Interviewer: The target is the ferric uptake regulation protein from Actinomycetes.

Target sequence: MEKPRRNTRQRQAVIEAMSEATEFRSAQKIHADMVAAGESIGLATVYRNLRSLAEEGYIDTLMAPDGESLYRACGHESHHHHIVCRRCLSSIEIHESDLESILQALVKKHGFSDVEHSIEIFGLCPQCQAEEGK

Starting minibinder sequence: PPFNLYRYFDEEDRDVVERALRIAERYLSPEEARRFVLRVMILFGNQYGFDDYEAFLRFVRREAEELLRARAQ

This is the structural model for those sequences.
Amino acid sequence: MEKPRRNTRQRQAVIEAMSEATEFRSAQKIHADMVAAGESIGLATVYRNLRSLAEEGYIDTLMAPDGESLYRACGHESHHHHIVCRRCLSSIEIHESDLESILQALVKKHGFSDVEHSIEIFGLCPQCQAEEGK
Amino acid sequence: PPFNLYRYFDEEDRDVVERALRIAERYLSPEEARRFVLRVMILFGNQYGFDDYEAFLRFVRREAEELLRARAQ
């Protein structure tokens, strides 16, 4: 029986931290949350595990317009798109049929096949609009 | 209390952190270098992950050169 290694424990801790929230979070926020919960883990190790988990399909990633990568636990294998608040990172899911119909029409119009896409919409949610004092 | 870069790295990363600091300290004070290395690690991690130490060190050198060029303007 093989003993758990420190890397195996740290990987499991990242998996558990990912499952504790449904919002997209930066690696920095995930790391801060893990440290606040008592984990002994460096930010570099969090990055390595998030990249590995994303490559293996266990977490969703998206790239914010400012180049910040955001991460969330992957649910079932539905292709979901989101509108994400750029300030608080709250998100809503877009119904697949509405967006996918538009995308498929555009793809067919231009004759492409084997298409994959990644679409995230960023804006400012009503709560953050009110807090900005517009 | 002083900024502690090593809170962001596990023991296995200490050698690469020290190498990155030596690169940055050619251009920056020790305090500036520590903050710079953390900032660059975050930028590198967001783009590439953190699997390739030599790529990280090349990125640190590039970012330090960019910083000096920006300050000269």
């Amino acid at each position: 029986m093989e003993k758990p290694r420190r890397n195996t424990r740290q990987r499991q801790a990242v998996i558990e931290a990912m499952s504790e929230a449904t919002e997209f979070r930066s690696a920095q926020k995930i790391h801060a949350d893990m440290v606040a919960a008592g984990e002994s883990i460096g930010l570099a190790t969090v990055y390595r595990n998030l990249r590995s988990l994303a490559e293996e399909g266990y977490i969703d990633t998206l790239m914010a317009p400012d180049g910040e990568s955001l991460y969330r636990a992957c649910g079932h294998e539905s292709h979901h798109h989101h509108i994400v608040c750029r300030r608080c990172l709250s998100s809503i899911e877009i119904h697949e049929s509405d967006l996918e119909s538009i995308l498929q029409a555009l793809v067919k119009k231009h004759g492409f096949s084997d298409v994959e896409h990644s679409i995230e919409i960023f804006g400012l949610c009503p709560q953050c609009q009110a807090e900005e004092g517009k | 209390p002083p900024f502690n870069l090593y809170r962001y790295f596990d023991e296995e990363d200490r050698d690469v952190v020290e190498r990155a600091l030596r690169i940055a300290e050619r251009y920056l004070s020790p305090e500036e270098a520590r903050r710079f290395v953390l900032r660059v690690m975050i930028l590198f991690g967001n783009q590439y992950g953190f699997d390739d130490y030599e790529a990280f060190l090349r990125f640190v050198r590039r970012e330090a050169e960019e910083l000096l060029r920006a300050r000269a303007q």

Designer: Every structure and binding outcome here is predicted rather than measured.

Interviewer: Binder L38, in helix 2, only grazes target L43. Is L38Y predicted to compromise recognition?

Designer: No, predicted recognition improves greatly, and this becomes the template, the best design so far, on which further substitutions are made. The tyrosine hydrogen-bonds to target Q28, probably because it has the reach and polar tip that leucine lacks. Binder Q47 also gains a backbone hydrogen bond to target R51, while binder M41 loses its packing against target Y47.

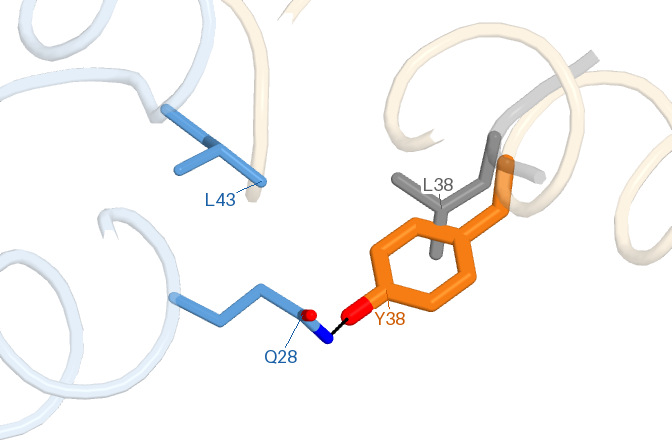
L38Y beside target Q28 and L43, with the old side chain gray, the new one orange and target residues blue. The close-ups each come from a single predicted structure, whose polar contacts are dashed; some don't hold up in repeat predictions, and the text doesn't count them.

Interviewer: In the same helix, binder I42 rests against target Q28, and binder N46 hydrogen-bonds to target Y47 and, through its backbone, S69. Is I42V with N46D expected to bind better, worse or the same?

Designer: Better in the prediction, so both join the template. Valine keeps the packing and adds a backbone hydrogen bond to target Y47. Aspartate keeps asparagine's bonds, packs against both partners, and adds bonds to target Y71 and the S69 backbone. This richer network may explain the gain, though neither substitution is isolated.

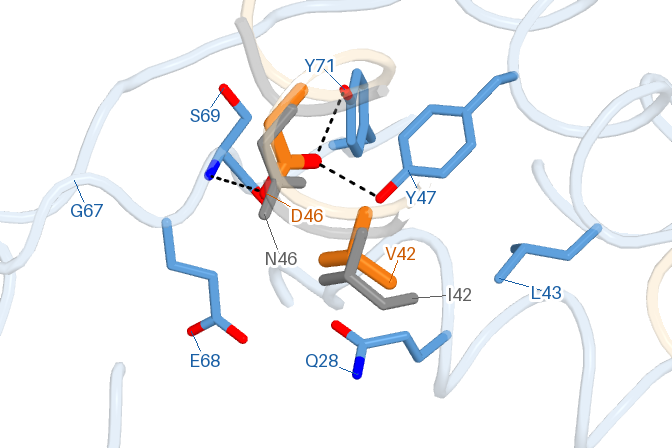
I42V and N46D with target Q28, Y47, S69 and Y71.

Interviewer: Binder loop residue Y8 lies against target H31 and L43, with backbone-to-backbone hydrogen bonds to L43 and A44. Is the modelled effect of Y8Q on affinity positive, negative or null?

Designer: Negative, so tyrosine stays. Glutamine retains only the backbone bond to target L43. The ring probably both covers that surface and steadies the loop.

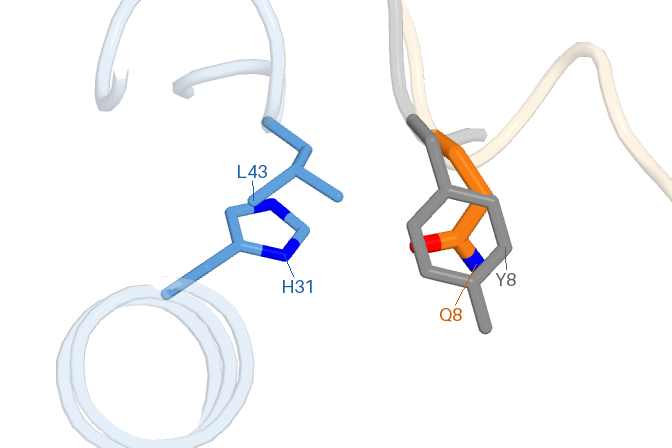
Y8Q with target H31 and L43.

Interviewer: Its loop neighbor R7 just brushes target H31. How would you tag R7A: better, worse or tie?

Designer: A predicted tie, and the template keeps arginine. Alanine makes no lasting contact, and binder Y8 loses its backbone bond to target A44. The arginine appears to contribute little.

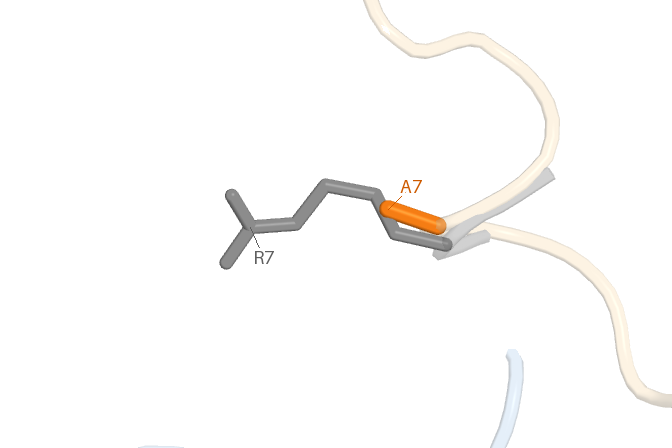
R7A, with no target residue close enough to draw.

Interviewer: Binder D10 hydrogen-bonds to target Q10, T45 and the G42 backbone, and leans on I41. Binder D51, also in a loop, skims target R48. Sort D10S with D51Q: stronger predicted binder, weaker or no change?

Designer: A much weaker predicted binder, so neither is kept. Serine only grazes target G42 and T45, and binder Y8 and F50 lose contacts. Glutamine packs against target R48 and bonds to its backbone, and binder G49 and Y53 also bond to that arginine. These gains apparently cannot replace the network around binder D10, though either substitution could contribute to the drop.

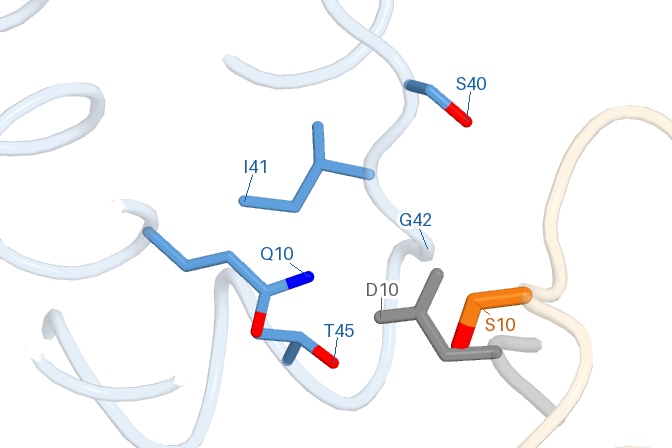
D10S with target Q10, I41, G42 and T45.

Interviewer: Binder Y38 hydrogen-bonds to target Q28 and rests on L43. Does Y38I leave predicted binding unchanged?

Designer: No, predicted binding falls sharply, and tyrosine stays. Isoleucine has no stable target contact, and binder Y8 and D10 lose some packing, although binder R7 and M41 gain contacts. Like the original leucine, isoleucine is shorter and nonpolar, which likely leaves it unable to engage target Q28.

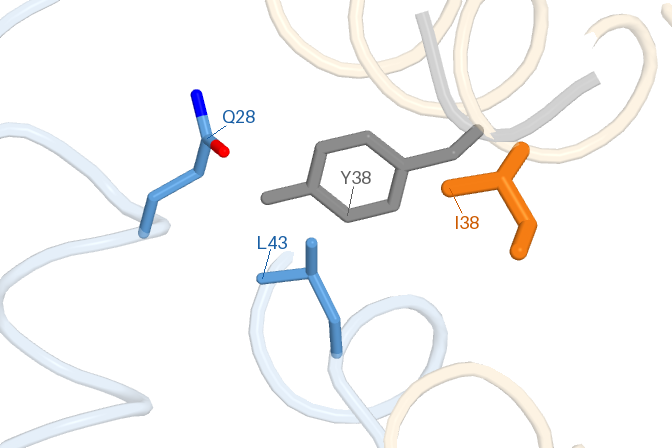
Y38I with target Q28 and L43.

Interviewer: Binder Y8 covers target H31 and L43, while binder G45, in helix 2, lightly touches target Y47 and Y71. Does Y8V with G45M compromise recognition?

Designer: Yes, predicted recognition suffers badly, and the template stands. Valine holds target L43 but loses H31 and the bond to A44. Methionine packs against target L43, A44 and Y47, yet binder F9 and D10 lose contacts. Losing the ring, adding bulk, or both may displace the loop.

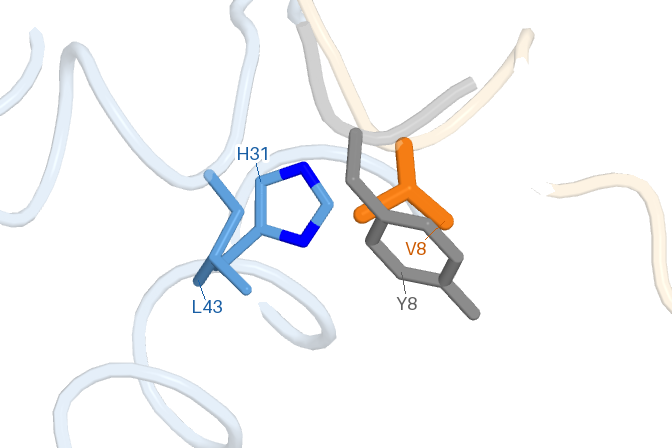
Y8V with target H31 and L43.

Interviewer: Binder D10 bonds to target Q10, G42 and T45, and binder Y38 to target Q28. Is D10T with Y38S better, worse or the same as the template?

Designer: Far worse for predicted binding, so both are dropped. Threonine merely skims target I41, G42 and T45, serine makes no steady contact, and binder Y8 comes off target H31. A short hydroxyl side chain may lack the charge or reach these sites use, though the two effects cannot be separated.

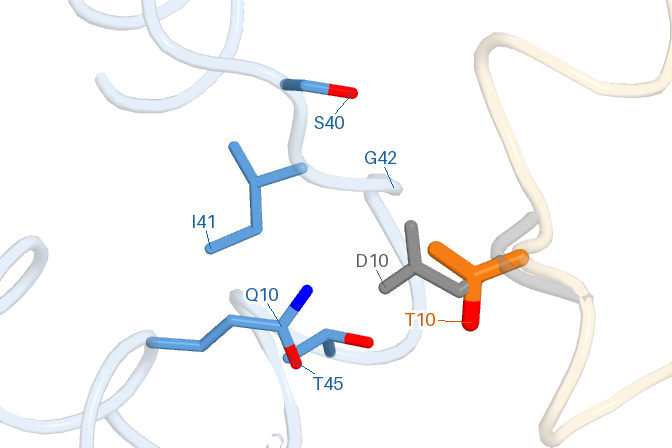
D10T with target Q10, I41, G42 and T45.

Interviewer: Binder D46 hydrogen-bonds to target Y47, S69 and Y71. Is the computed effect of D46G on affinity positive, negative or null?

Designer: Negative, and aspartate stays. Only the bond from the binder backbone to target S69 survives, suggesting that the side chain's own bonds and packing matter. Glycine may also loosen the helix.

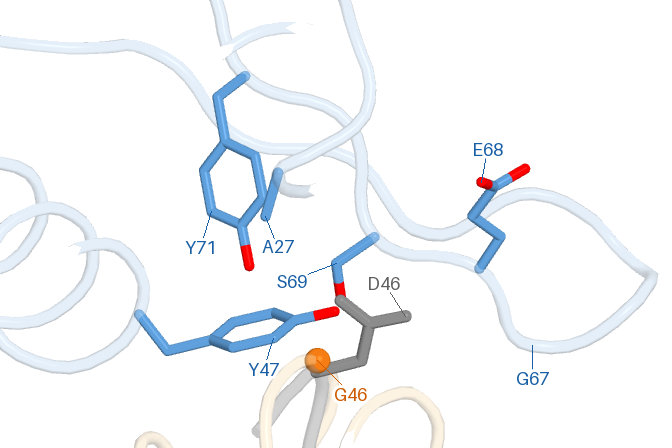
D46G with target Y47, S69 and Y71.

Interviewer: Binder V17, in helix 1, has no persistent target contact, and binder M41, in helix 2, sits against target L43. Tag V17A with M41L as better, worse or tie.

Designer: Better for predicted binding, and both enter the template. Alanine likewise makes no steady contact, while leucine packs against target A44 as well as L43. Its branched shape may fit that nonpolar patch more closely, but an indirect contribution from V17A remains possible.

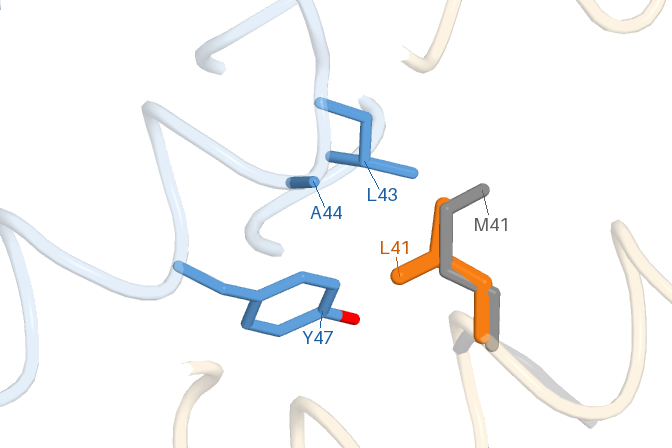
M41L with target L43, A44 and Y47.

Interviewer: Binder loop residue F50 rests on target A44, and its backbone bonds to target R48. Where does F50M belong: stronger binder, weaker binder or no change?

Designer: No change is predicted, so phenylalanine remains. Methionine packs against target A44 and Y47 but lacks the backbone bond. A flexible hydrophobic side chain seems to serve about as well as the ring.

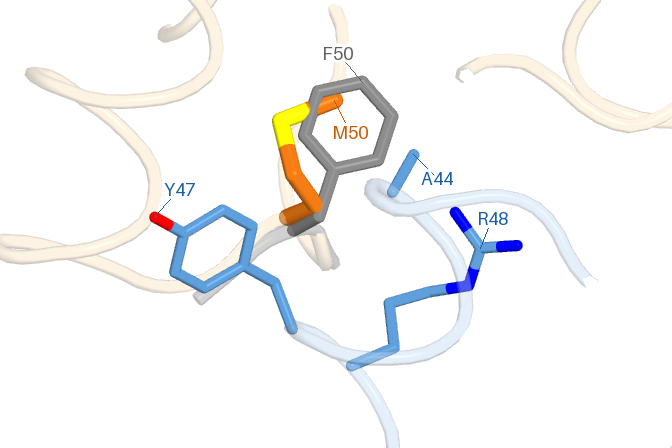
F50M with target A44, Y47 and R48.

Interviewer: In the current template, binder R7 brushes target H31, I41, G42 and L43. Does R7A leave binding unchanged here?

Designer: Yes, predicted binding is about the same, and the template is retained. Alanine still grazes target H31, I41 and G42, and binder Y38 gains packing against target L43. The arginine's glancing contacts again look dispensable.

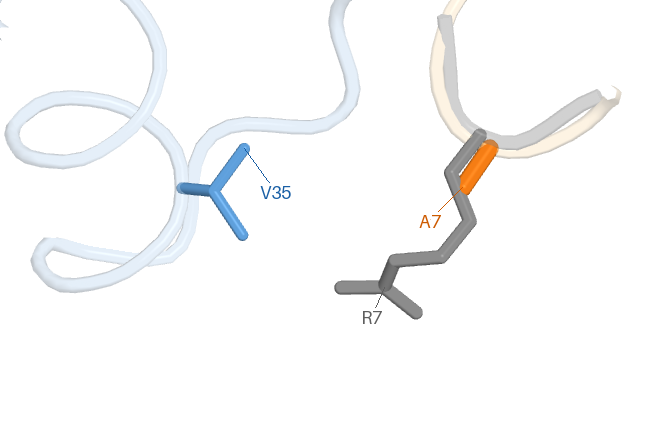
R7A with target V35.

Interviewer: Binder E12, in helix 1, forms salt bridges with target R6 and R48, while binder D46 bonds to target Y47 and S69. Does E12D with D46M compromise recognition?

Designer: Yes, severely in the prediction, so neither is adopted. The new aspartate bridges only to target R6, perhaps being too short to reach both arginines. Methionine trades the hydrogen bonds for packing against target E68. Losing that network plausibly hurts, as with D46G, but the missing salt bridge may share the blame.

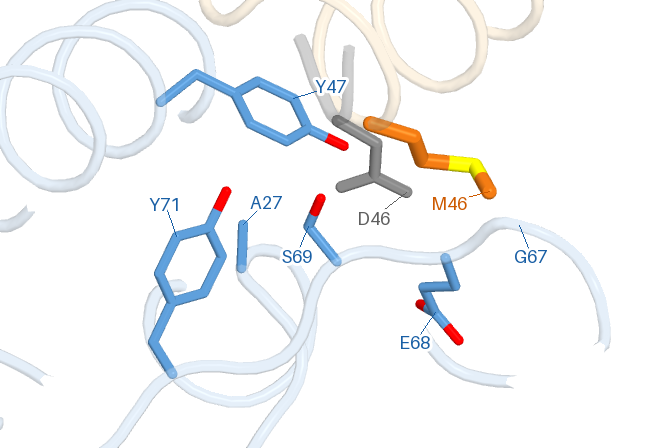
D46M with target Y47, E68, S69 and Y71.

Interviewer: In helix 2, binder G45 grazes target Y47 and Y71, and the backbone of binder Y48 bonds to target R51. Is G45A with Y48F predicted to bind better, worse or the same?

Designer: Worse, leaving the template as it is. Phenylalanine preserves the backbone bond. Alanine packs against target Y47, while binder V42 loses its backbone bond to that residue. The added methyl may crowd the target's ring, although removing the hydroxyl of binder Y48 could also matter.

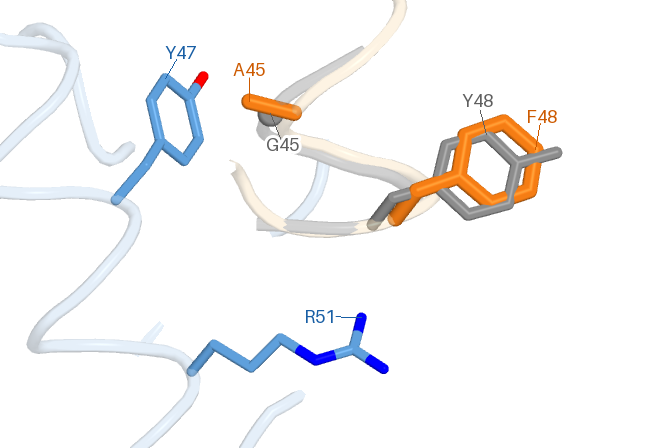
G45A and Y48F with target Y47 and R51.

Interviewer: Take D10G with G45S. The aspartate bonds to target Q10, G42 and T45, and the glycine skims target Y47 and Y71. Is the expected effect on affinity positive, negative or null?

Designer: Strongly negative, so neither carries forward. The new glycine scarcely touches target G42. Serine packs against target Y47, and binder V42 again loses its bond there. A new salt bridge from binder E11 to target R6 apparently cannot offset the combined losses.

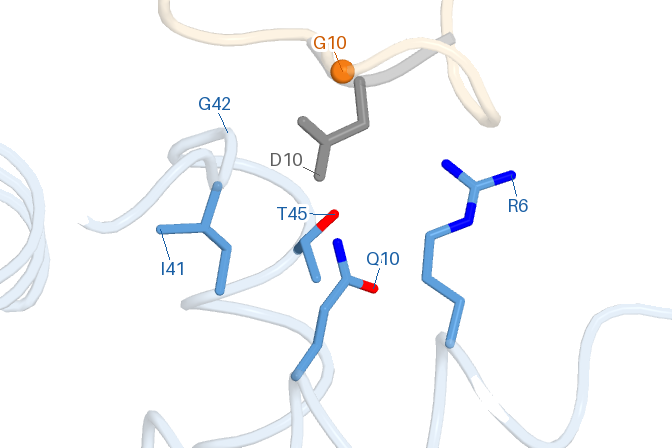
D10G with target R6, Q10, G42 and T45.

Interviewer: Binder R7 has glancing contacts with target H31 and I41 through L43. Binder V42 rests on target Q28 and bonds through its backbone to target Y47. Which tag fits R7Q with V42F: better, worse or tie?

Designer: Worse for predicted binding, and both are set aside. Glutamine brushes target H31 and G42. Phenylalanine keeps valine's contacts and adds target L43, but binder Y38 loses its hydrogen bond to target Q28. Since R7A is tolerated, the bulky ring is the likelier cause, though it is never tried alone.

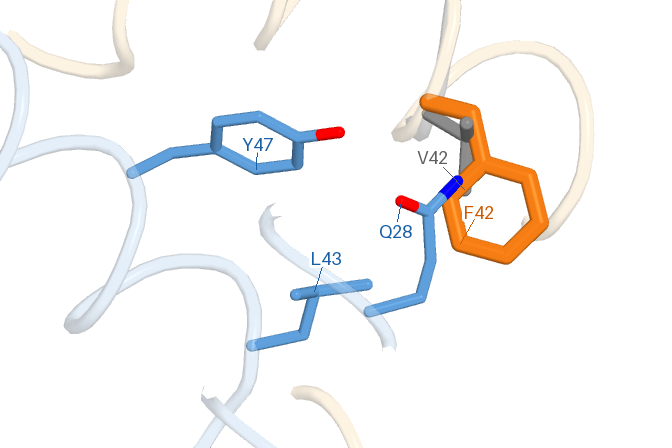
V42F with target Q28, L43 and Y47.

Interviewer: Which design is best overall?

Designer: The one carrying L38Y, I42V, N46D, V17A and M41L. It is predicted to bind far better than the start, with a confidently modelled interface.

Final sequence: PPFNLYRYFDEEDRDVAERALRIAERYLSPEEARRFVYRVLVLFGDQYGFDDYEAFLRFVRREAEELLRARAQ

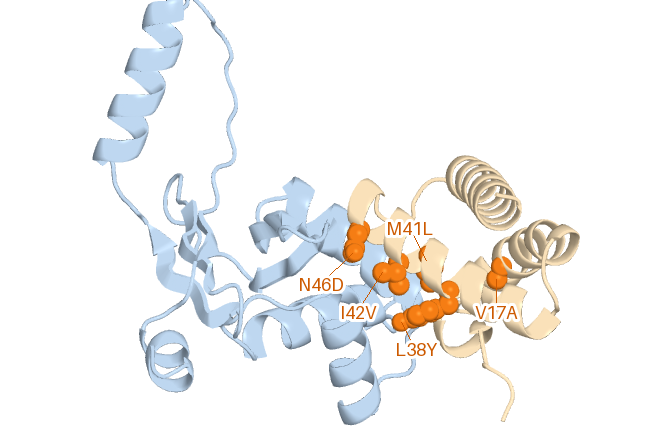
The final complex, with the target pale blue, the binder pale orange and side chains that differ from the start as orange spheres.

Interviewer: What does this target want from a binder?

Designer: The predictions favor nonpolar packing around target L43 and A44, flanked by hydrogen bonds. The clearest preferences are tyrosine at binder position 38 to reach target Q28, tyrosine at binder position 8 to cover target H31 and L43, and aspartate at binder position 46 to bond with target Y47 and S69.

On evidence from paired substitutions only, they also favor binder D10 for bonding to target Q10, G42 and T45, binder E12 for spanning target R6 and R48, and the aliphatic binder residues L41 and V42. Binder position 7 tolerates alanine, and position 50 methionine.

The predictions argue against shortening the hydrogen-bonding side chains or making them nonpolar and, less certainly, against a large ring at binder position 42 or anything bigger than glycine at 45. At those two sites, extra packing comes with lost hydrogen bonds elsewhere and weaker predicted binding.